Substitutions in a minibinder against an Enterococcus cecorum LytTR protein

The target is a LytTR family DNA-binding domain-containing protein from Enterococcus cecorum, possibly just one domain of it.

Target sequence: GLKEKEKVRIDLKDIQRIYSANKQVFCMVNGQEYQLLERLYQLQEKLPNSFVQISRTEMIQIQAVNKLAITRSGIIEIIFKDRQKTSASRRYLKKVKEVLEHA

Starting binder sequence: SEEERKKALTFIHAMVFFQFVDNMREKGINDKAKIKREGMKKLSKNYSQVGFSDEEISEIFDKVLAKL

In silico complex, binder last:
Amino acid sequence: GLKEKEKVRIDLKDIQRIYSANKQVFCMVNGQEYQLLERLYQLQEKLPNSFVQISRTEMIQIQAVNKLAITRSGIIEIIFKDRQKTSASRRYLKKVKEVLEHA
Amino acid sequence: SEEERKKALTFIHAMVFFQFVDNMREKGINDKAKIKREGMKKLSKNYSQVGFSDEEISEIFDKVLAKL
């Protein structure tokens, strides 16, 4: 598991998100936030392939992803299997839709 | 549903590759073949563990690069 400030062991399969905020790094596990000791770039190097960086400040575990929703304001919400969610920007929405519209 | 999940992962995969392309171009790397090789090396393993074949991933990358 990852090393955290409170020295709690965390199973990687339970992690939904890893993100940085206020120059600190956190992970979300079943709706609970834990502060991690590692920097985001260090985690990118050691985490398994199921962790994908979706912005400069956030990784998600793609095995935890259930679906997407696009809000009326154009925000992309990534919805996890336990109904927790995180937001992604609409920056690439039009381009991705164009690439994937082949049915 | 598994269909909804697969669509979400496909969207995420394409979005991440667009970001990867933008980052490579900011570094002065504009050769599509080089960008694809580096993307396959760095990103395709992320999605193979969730049921995407290398061919499916490669096809998405080609579609993204064709829109540049």

All structures here are predicted, and every binding outcome is computed from them rather than measured.

1. In the binder's first helix, Arg5 hydrogen-bonds to the backbone of target Val65 and Asn66, close to the like-charged Lys81. How does Arg5Phe compare with the parent sequence, the leading design at any given point? It comes out far behind in the prediction, with no reliable placement on the target. Phenylalanine removes the possible charge repulsion, but its ring cannot donate hydrogen bonds, which may matter more. The starting design remains the parent.

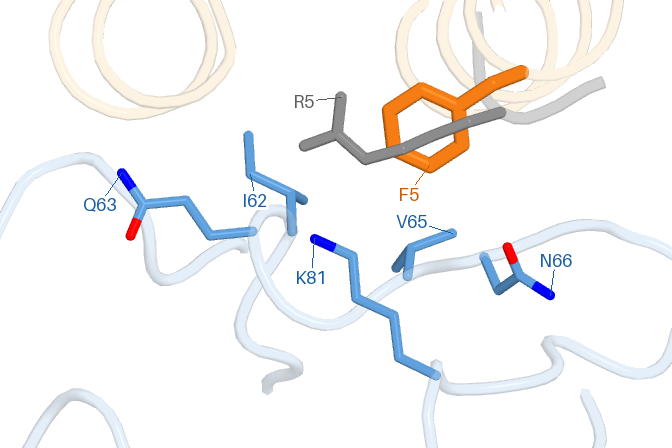
Arg5Phe overlaid on the parent's pose near target Val65, Asn66 and Lys81, with the old side chain gray, the new one orange and target residues blue. The close-ups each come from a single predicted structure, whose polar contacts are dashed; a bond that most other predictions lack is treated as absent in the text.

2. Binder Ala8 lies against target Lys67 and Leu68, Phe18 against Tyr92, Lys95, Val96 and Val99, and Gln19 touches Tyr92 while hydrogen-bonding to the Ile54 backbone. What do Ala8Trp, Phe18Trp and Gln19Phe do together? They are predicted to be severely damaging, and are dropped. The complex is too uncertain to interpret. Crowding by the larger rings is plausible, but no single substitution can be blamed.

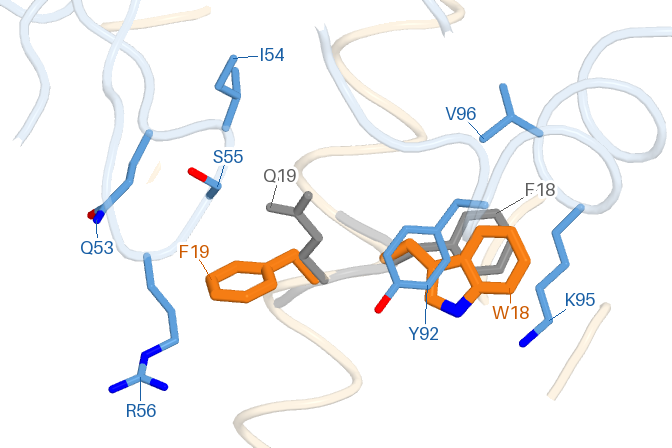
Gln19Phe and Phe18Trp overlaid on the parent's pose near target Ile54, Tyr92, Lys95 and Val96.

3. Binder Phe11 sits among target Leu68, Ile76, Leu93, Val96 and Leu100, while Phe18 and the third helix's Lys63 both reach target Val99. How does a mutant with Phe11Lys, Phe18Tyr and Lys63Asn fare? It scores far below the parent sequence and finds no dependable binding position. Putting a charge into Phe11's hydrophobic pocket is the likeliest cause, though that change is not tested alone.

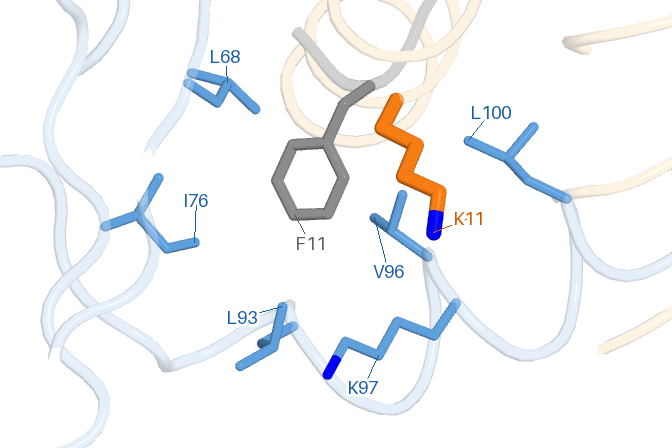
Phe11Lys overlaid on the parent's pose among target Leu68, Ile76, Leu93, Val96 and Leu100.

4. Binder Arg5, bonded to the target backbone, shares its positive charge with nearby target Lys81. What follows from reversing the charge with Arg5Glu? The substitution is expected to hurt greatly, leaving the binder without a credible pose. Any attraction to Lys81 seems not to compensate, perhaps because glutamate, like phenylalanine, cannot donate a side-chain hydrogen bond to a backbone carbonyl.

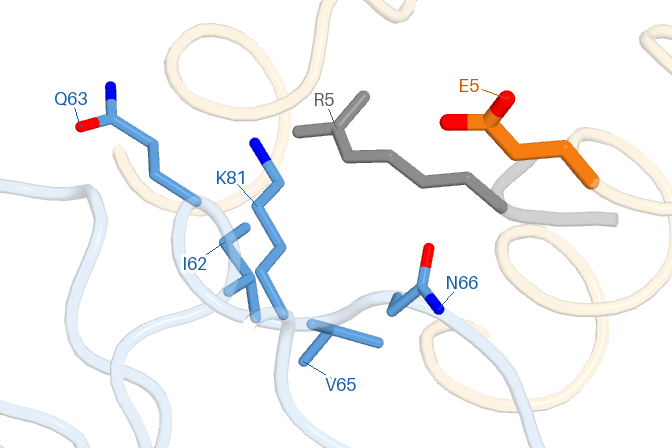
Arg5Glu overlaid on the parent's pose near target Val65, Asn66 and Lys81.

5. Binder Glu4 grazes target Asn66 and Lys67, Ile12 rests against Val65 and Ile78, and Phe18 covers the helix bearing Tyr92 and Val96. What is the effect of Glu4Gln, Ile12Val and Phe18Val? The mutant falls far behind in the prediction, and its docking is uncertain. Both valines are smaller than the residues they replace and may leave hydrophobic surface uncovered, but the individual effects are unknown.

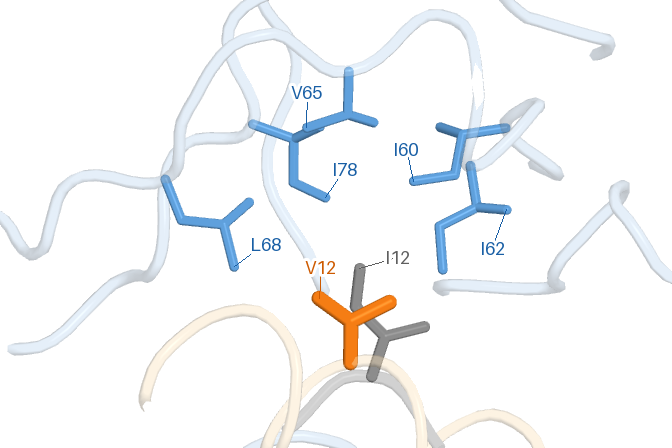
Ile12Val with target Ile62, Val65, Leu68 and Ile78.

6. Can lysine stand in for binder Arg5, which bonds to the backbone at target Val65 and Asn66? Arg5Lys scores far below the parent sequence, with no trustworthy complex. Positive charge alone is apparently insufficient. Arginine's longer reach and flat guanidinium group, able to donate several hydrogen bonds at once, could explain why phenylalanine, glutamate and lysine all fall short.

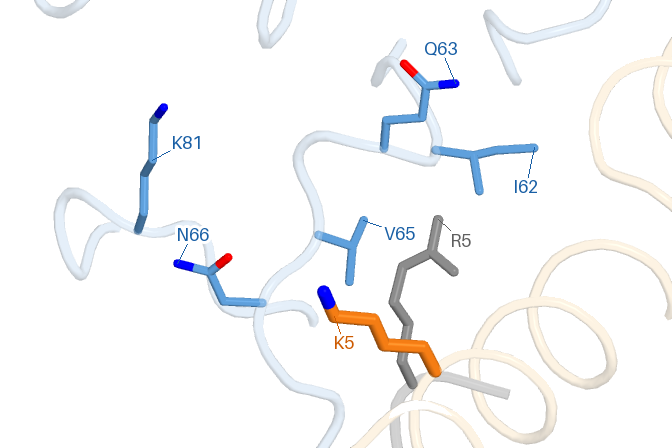
Arg5Lys with target Gln63, Val65, Asn66 and Lys81.

7. Binder Ala8 faces target Lys67 and Leu68, Gln49 in the second helix bonds to the target Ser50 backbone, and Lys63 touches target Val99. Where do Ala8Met, Gln49Asn and Lys63Gln leave the design? They are predicted to be highly damaging, and no convincing pose emerges. Methionine may not fit in alanine's space, or the shorter asparagine may miss Ser50; this mutant cannot distinguish the possibilities.

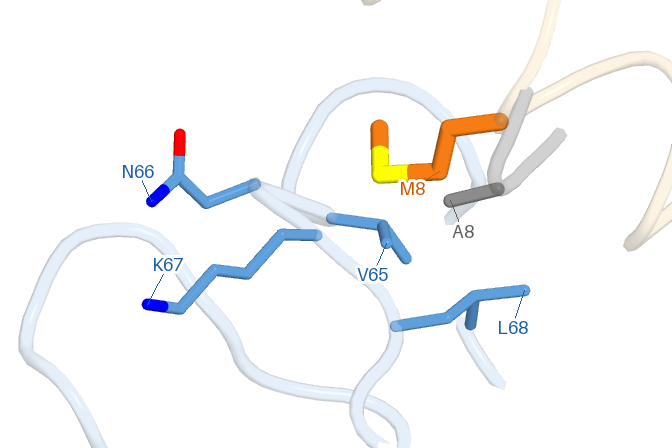
Ala8Met with target Val65, Asn66, Lys67 and Leu68.

8. In the binder's second helix, Val50 meets target Ile62 and Gln63. What does the longer side chain of Val50Met do? It comes out behind in the prediction and is not kept. Met50 touches the same target residues, but binder Asn46 loses contact with target Val52. The added bulk may nudge this helix away without gaining a new partner.

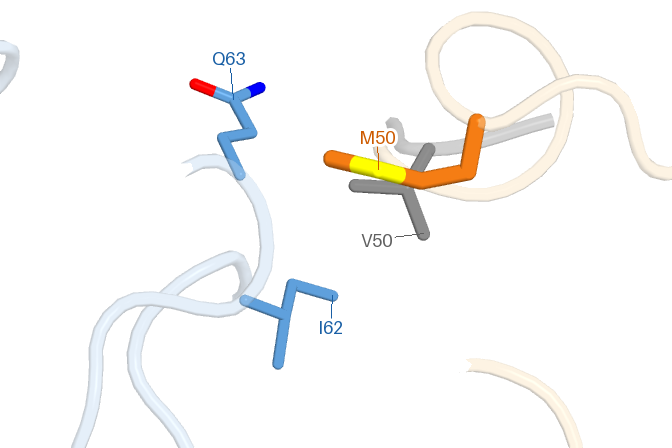
Val50Met with target Ile62 and Gln63.

9. How does the branched alternative, Val50Leu, fare against the same target residues, Ile62 and Gln63? It also scores below the parent sequence. Leu50 retains only Ile62, while binder Ile12 parts from target Ile78 and binder Asn46 from target Val52. Together with methionine, this suggests that a larger side chain here disturbs neighboring packing.

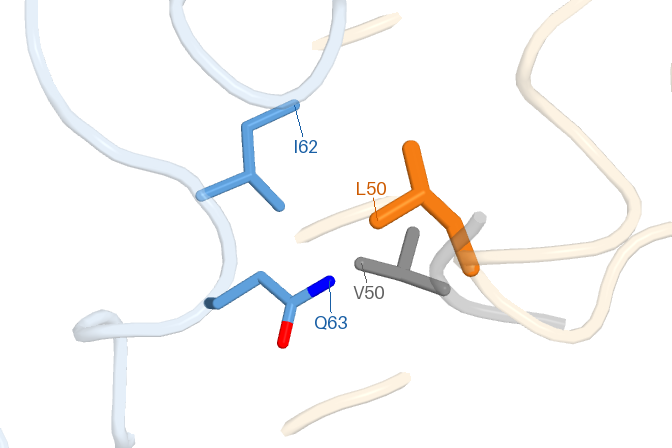
Val50Leu with target Ile62 and Gln63.

10. Binder Ala14, in the first helix, touches target Val96. What happens with Ala14Glu? It is expected to hurt severely, and the binder can no longer be placed with confidence. A carboxylate would face the target's Val96, Val99 and Leu100, probably shedding water with no charged partner in return.

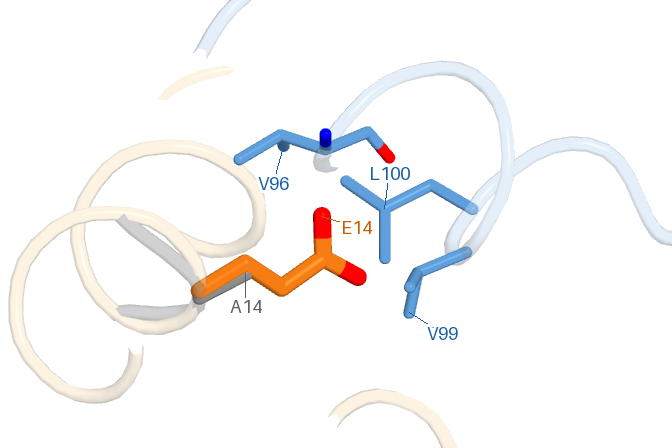
Ala14Glu overlaid on the parent's pose near target Val96, Val99 and Leu100.

11. Binder Glu4 skims target Asn66 and Lys67, and Ala8 adjoins Lys67 and Leu68. Binder Asp22 forms a salt bridge with target Arg91 and both touches and hydrogen-bonds to Tyr92. What comes of Glu4Arg, Ala8Gln and Asp22Lys? The combination scores far below the parent sequence, with its pose unresolved. Both charge reversals put positive groups near positive target residues, a plausible penalty, although Gln8 could also contribute.

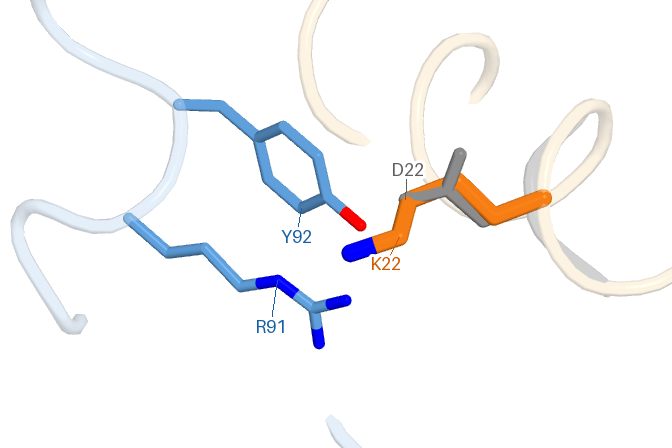
Asp22Lys overlaid on the parent's pose near target Arg91 and Tyr92.

12. What if binder Asp22, the partner of target Arg91 and Tyr92, changes alone, through Asp22Leu? This is predicted to be very damaging, yielding no reliable complex. Leucine could still lie against a tyrosine ring, but it can make neither the salt bridge nor the hydrogen bond, so those polar links probably matter.

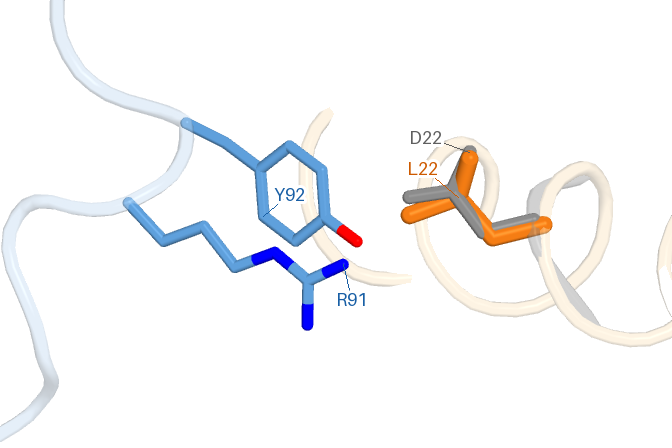
Asp22Leu overlaid on the parent's pose near target Arg91 and Tyr92.

13. Binder Arg5 bonds to the target backbone at Val65 and Asn66, Ala8 meets target Lys67 and Leu68, and the binder's own Lys67 touches target Val99. How do Arg5Phe, Ala8Leu and Lys67Arg perform together? They come out far behind in the prediction, without a settled binding position. Arg5Phe alone does the same, so the other substitutions offer no evident rescue and cannot be judged individually.

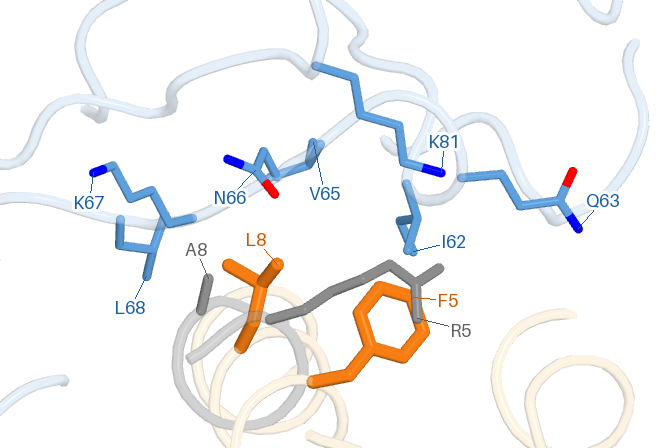
Arg5Phe and Ala8Leu with target Val65, Asn66, Lys67, Leu68 and Lys81.

14. Besides Arg5's backbone bonds, the binder's first helix sets Leu9 against target Ile62 and Val65, and Ile12 against Val65 and Ile78. What results from Arg5Tyr, Leu9Val and Ile12Gln? They are expected to hurt badly, and the modelled complex is unreliable. Losing arginine may suffice, though a smaller residue at 9 and a polar one at 12 could also weaken hydrophobic packing. The starting design is still the parent.

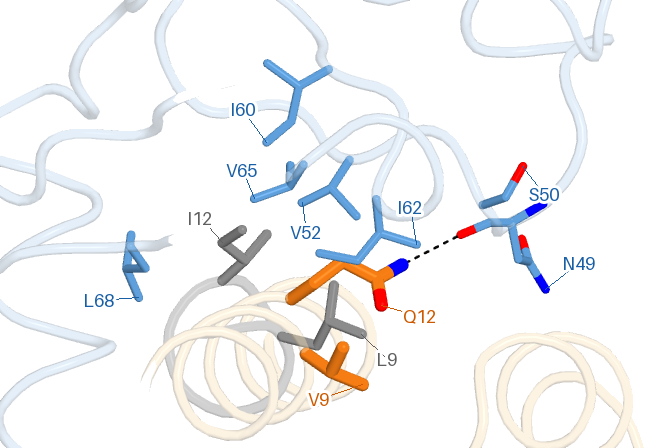
Ile12Gln and Leu9Val with target Val52, Ile60, Ile62, Val65 and Leu68.

15. Binder His13 has no lasting target contact, Ala14 touches target Val96, and the second helix's Lys45 rests against target Asn49. How does a mutant with His13Asn, Ala14Ile and Lys45Glu compare? It comes out ahead in the prediction and becomes the parent sequence. Ile14 spans Val96, Val99 and Leu100, Glu45 adds a hydrogen bond to Asn49, and Asn13 makes no steady contact. Binder Arg5 gains a bond to the target Gln63 backbone, while binder Thr10 and Lys63 lose target Leu100 and Val99, respectively. Isoleucine plausibly suits this nonpolar patch where glutamate does not, but the credit belongs to the set.

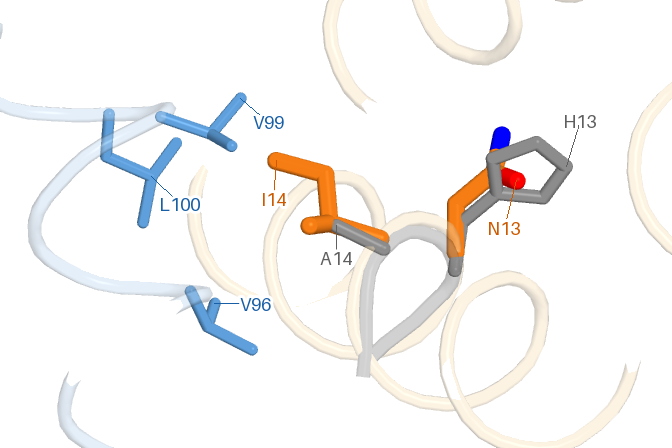
Ala14Ile and His13Asn with target Val96, Val99 and Leu100.

16. The binder's C-terminal Leu68 lies outside its helices and makes no sustained contact with the target. What does Leu68Asp do? It scores above the parent sequence and is carried forward. Asp68 only brushes target Lys95; elsewhere, binder Lys42 reaches target Asn49 and binder Val50 leaves target Ile62. A weak attraction to Lys95 is possible, but the contacts do not clearly explain the gain.

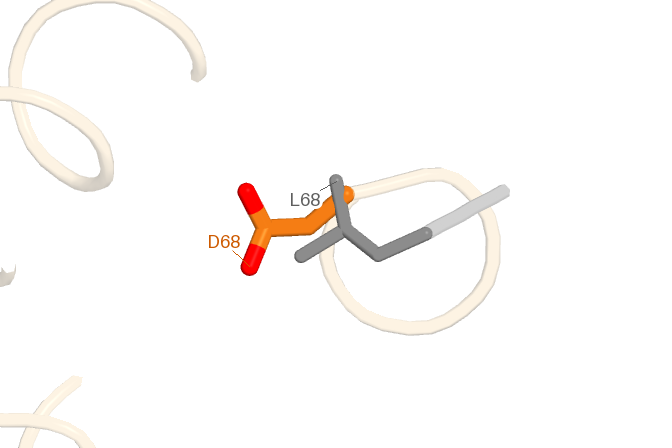
Leu68Asp, with no target residue near enough to be drawn.

17. In the current parent, binder Gln19 hydrogen-bonds to the target Gln53 backbone and touches Tyr92. What is the effect of Gln19Phe alone? It is predicted to be advantageous and is kept. Phe19 lies against Gln53, Ser55, Arg56 and Tyr92, and this broader packing probably outweighs the lost hydrogen bond. Binder Met15 now reaches target Ala88, and salt bridges join binder Glu26 to target Arg56 and binder Lys67 to target Glu98. The binder's Arg5 loses its backbone bond to target Asn66, Phe11 its contact with Ile70, and Lys42 its packing against Asn49. The poor showing of mutant 2 may therefore reflect its tryptophans, although its parent also differs.

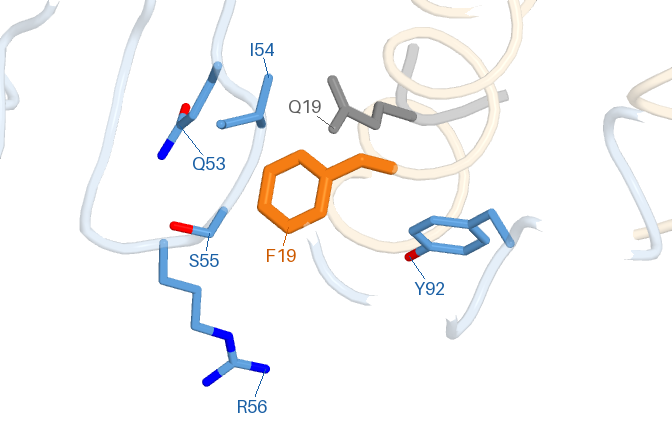
Gln19Phe with target Gln53, Ile54, Ser55, Arg56 and Tyr92.

The best design carries His13Asn, Ala14Ile, Gln19Phe, Lys45Glu and Leu68Asp. It scores far above the starting design, and its interface is predicted with confidence.

Final binder sequence: SEEERKKALTFINIMVFFFFVDNMREKGINDKAKIKREGMKKLSENYSQVGFSDEEISEIFDKVLAKD

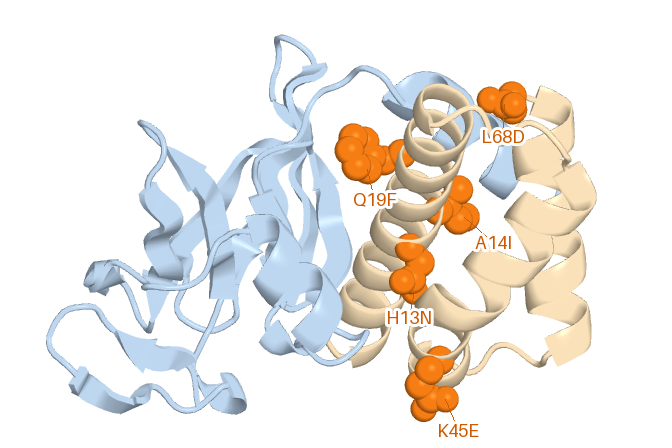
The whole final complex, with the target pale blue, the binder pale orange and side chains that differ from the start shown as orange spheres.

The predictions favor a binder whose first helix presents a hydrophobic face. Binder Leu9, Phe11 and Ile12 cover the target surface formed by Ile62, Val65, Leu68, Ile76, Ile78 and Leu93, while Ile14, Met15 and Phe18 cover the helix from Tyr92 to Leu100. Binder position 14 appears to suit a nonpolar side chain, and position 19 an aromatic ring between target Arg56 and Tyr92.

Polar anchors flank that face: arginine at binder position 5 for the target backbone around Val65, and aspartate at 22 for target Arg91 and Tyr92. The modelled salt bridges from binder Glu26 and Lys67 add to the rim, and aspartate is preferred to leucine at the binder's C-terminus.

The predictions argue against replacing binder Arg5, even with lysine, removing the acid at 22, placing glutamate at 14 or enlarging Val50. Bulk at binder position 8, charge at 11 and smaller or polar residues at 9, 12 and 18 also look risky, though that evidence comes only from combined substitutions.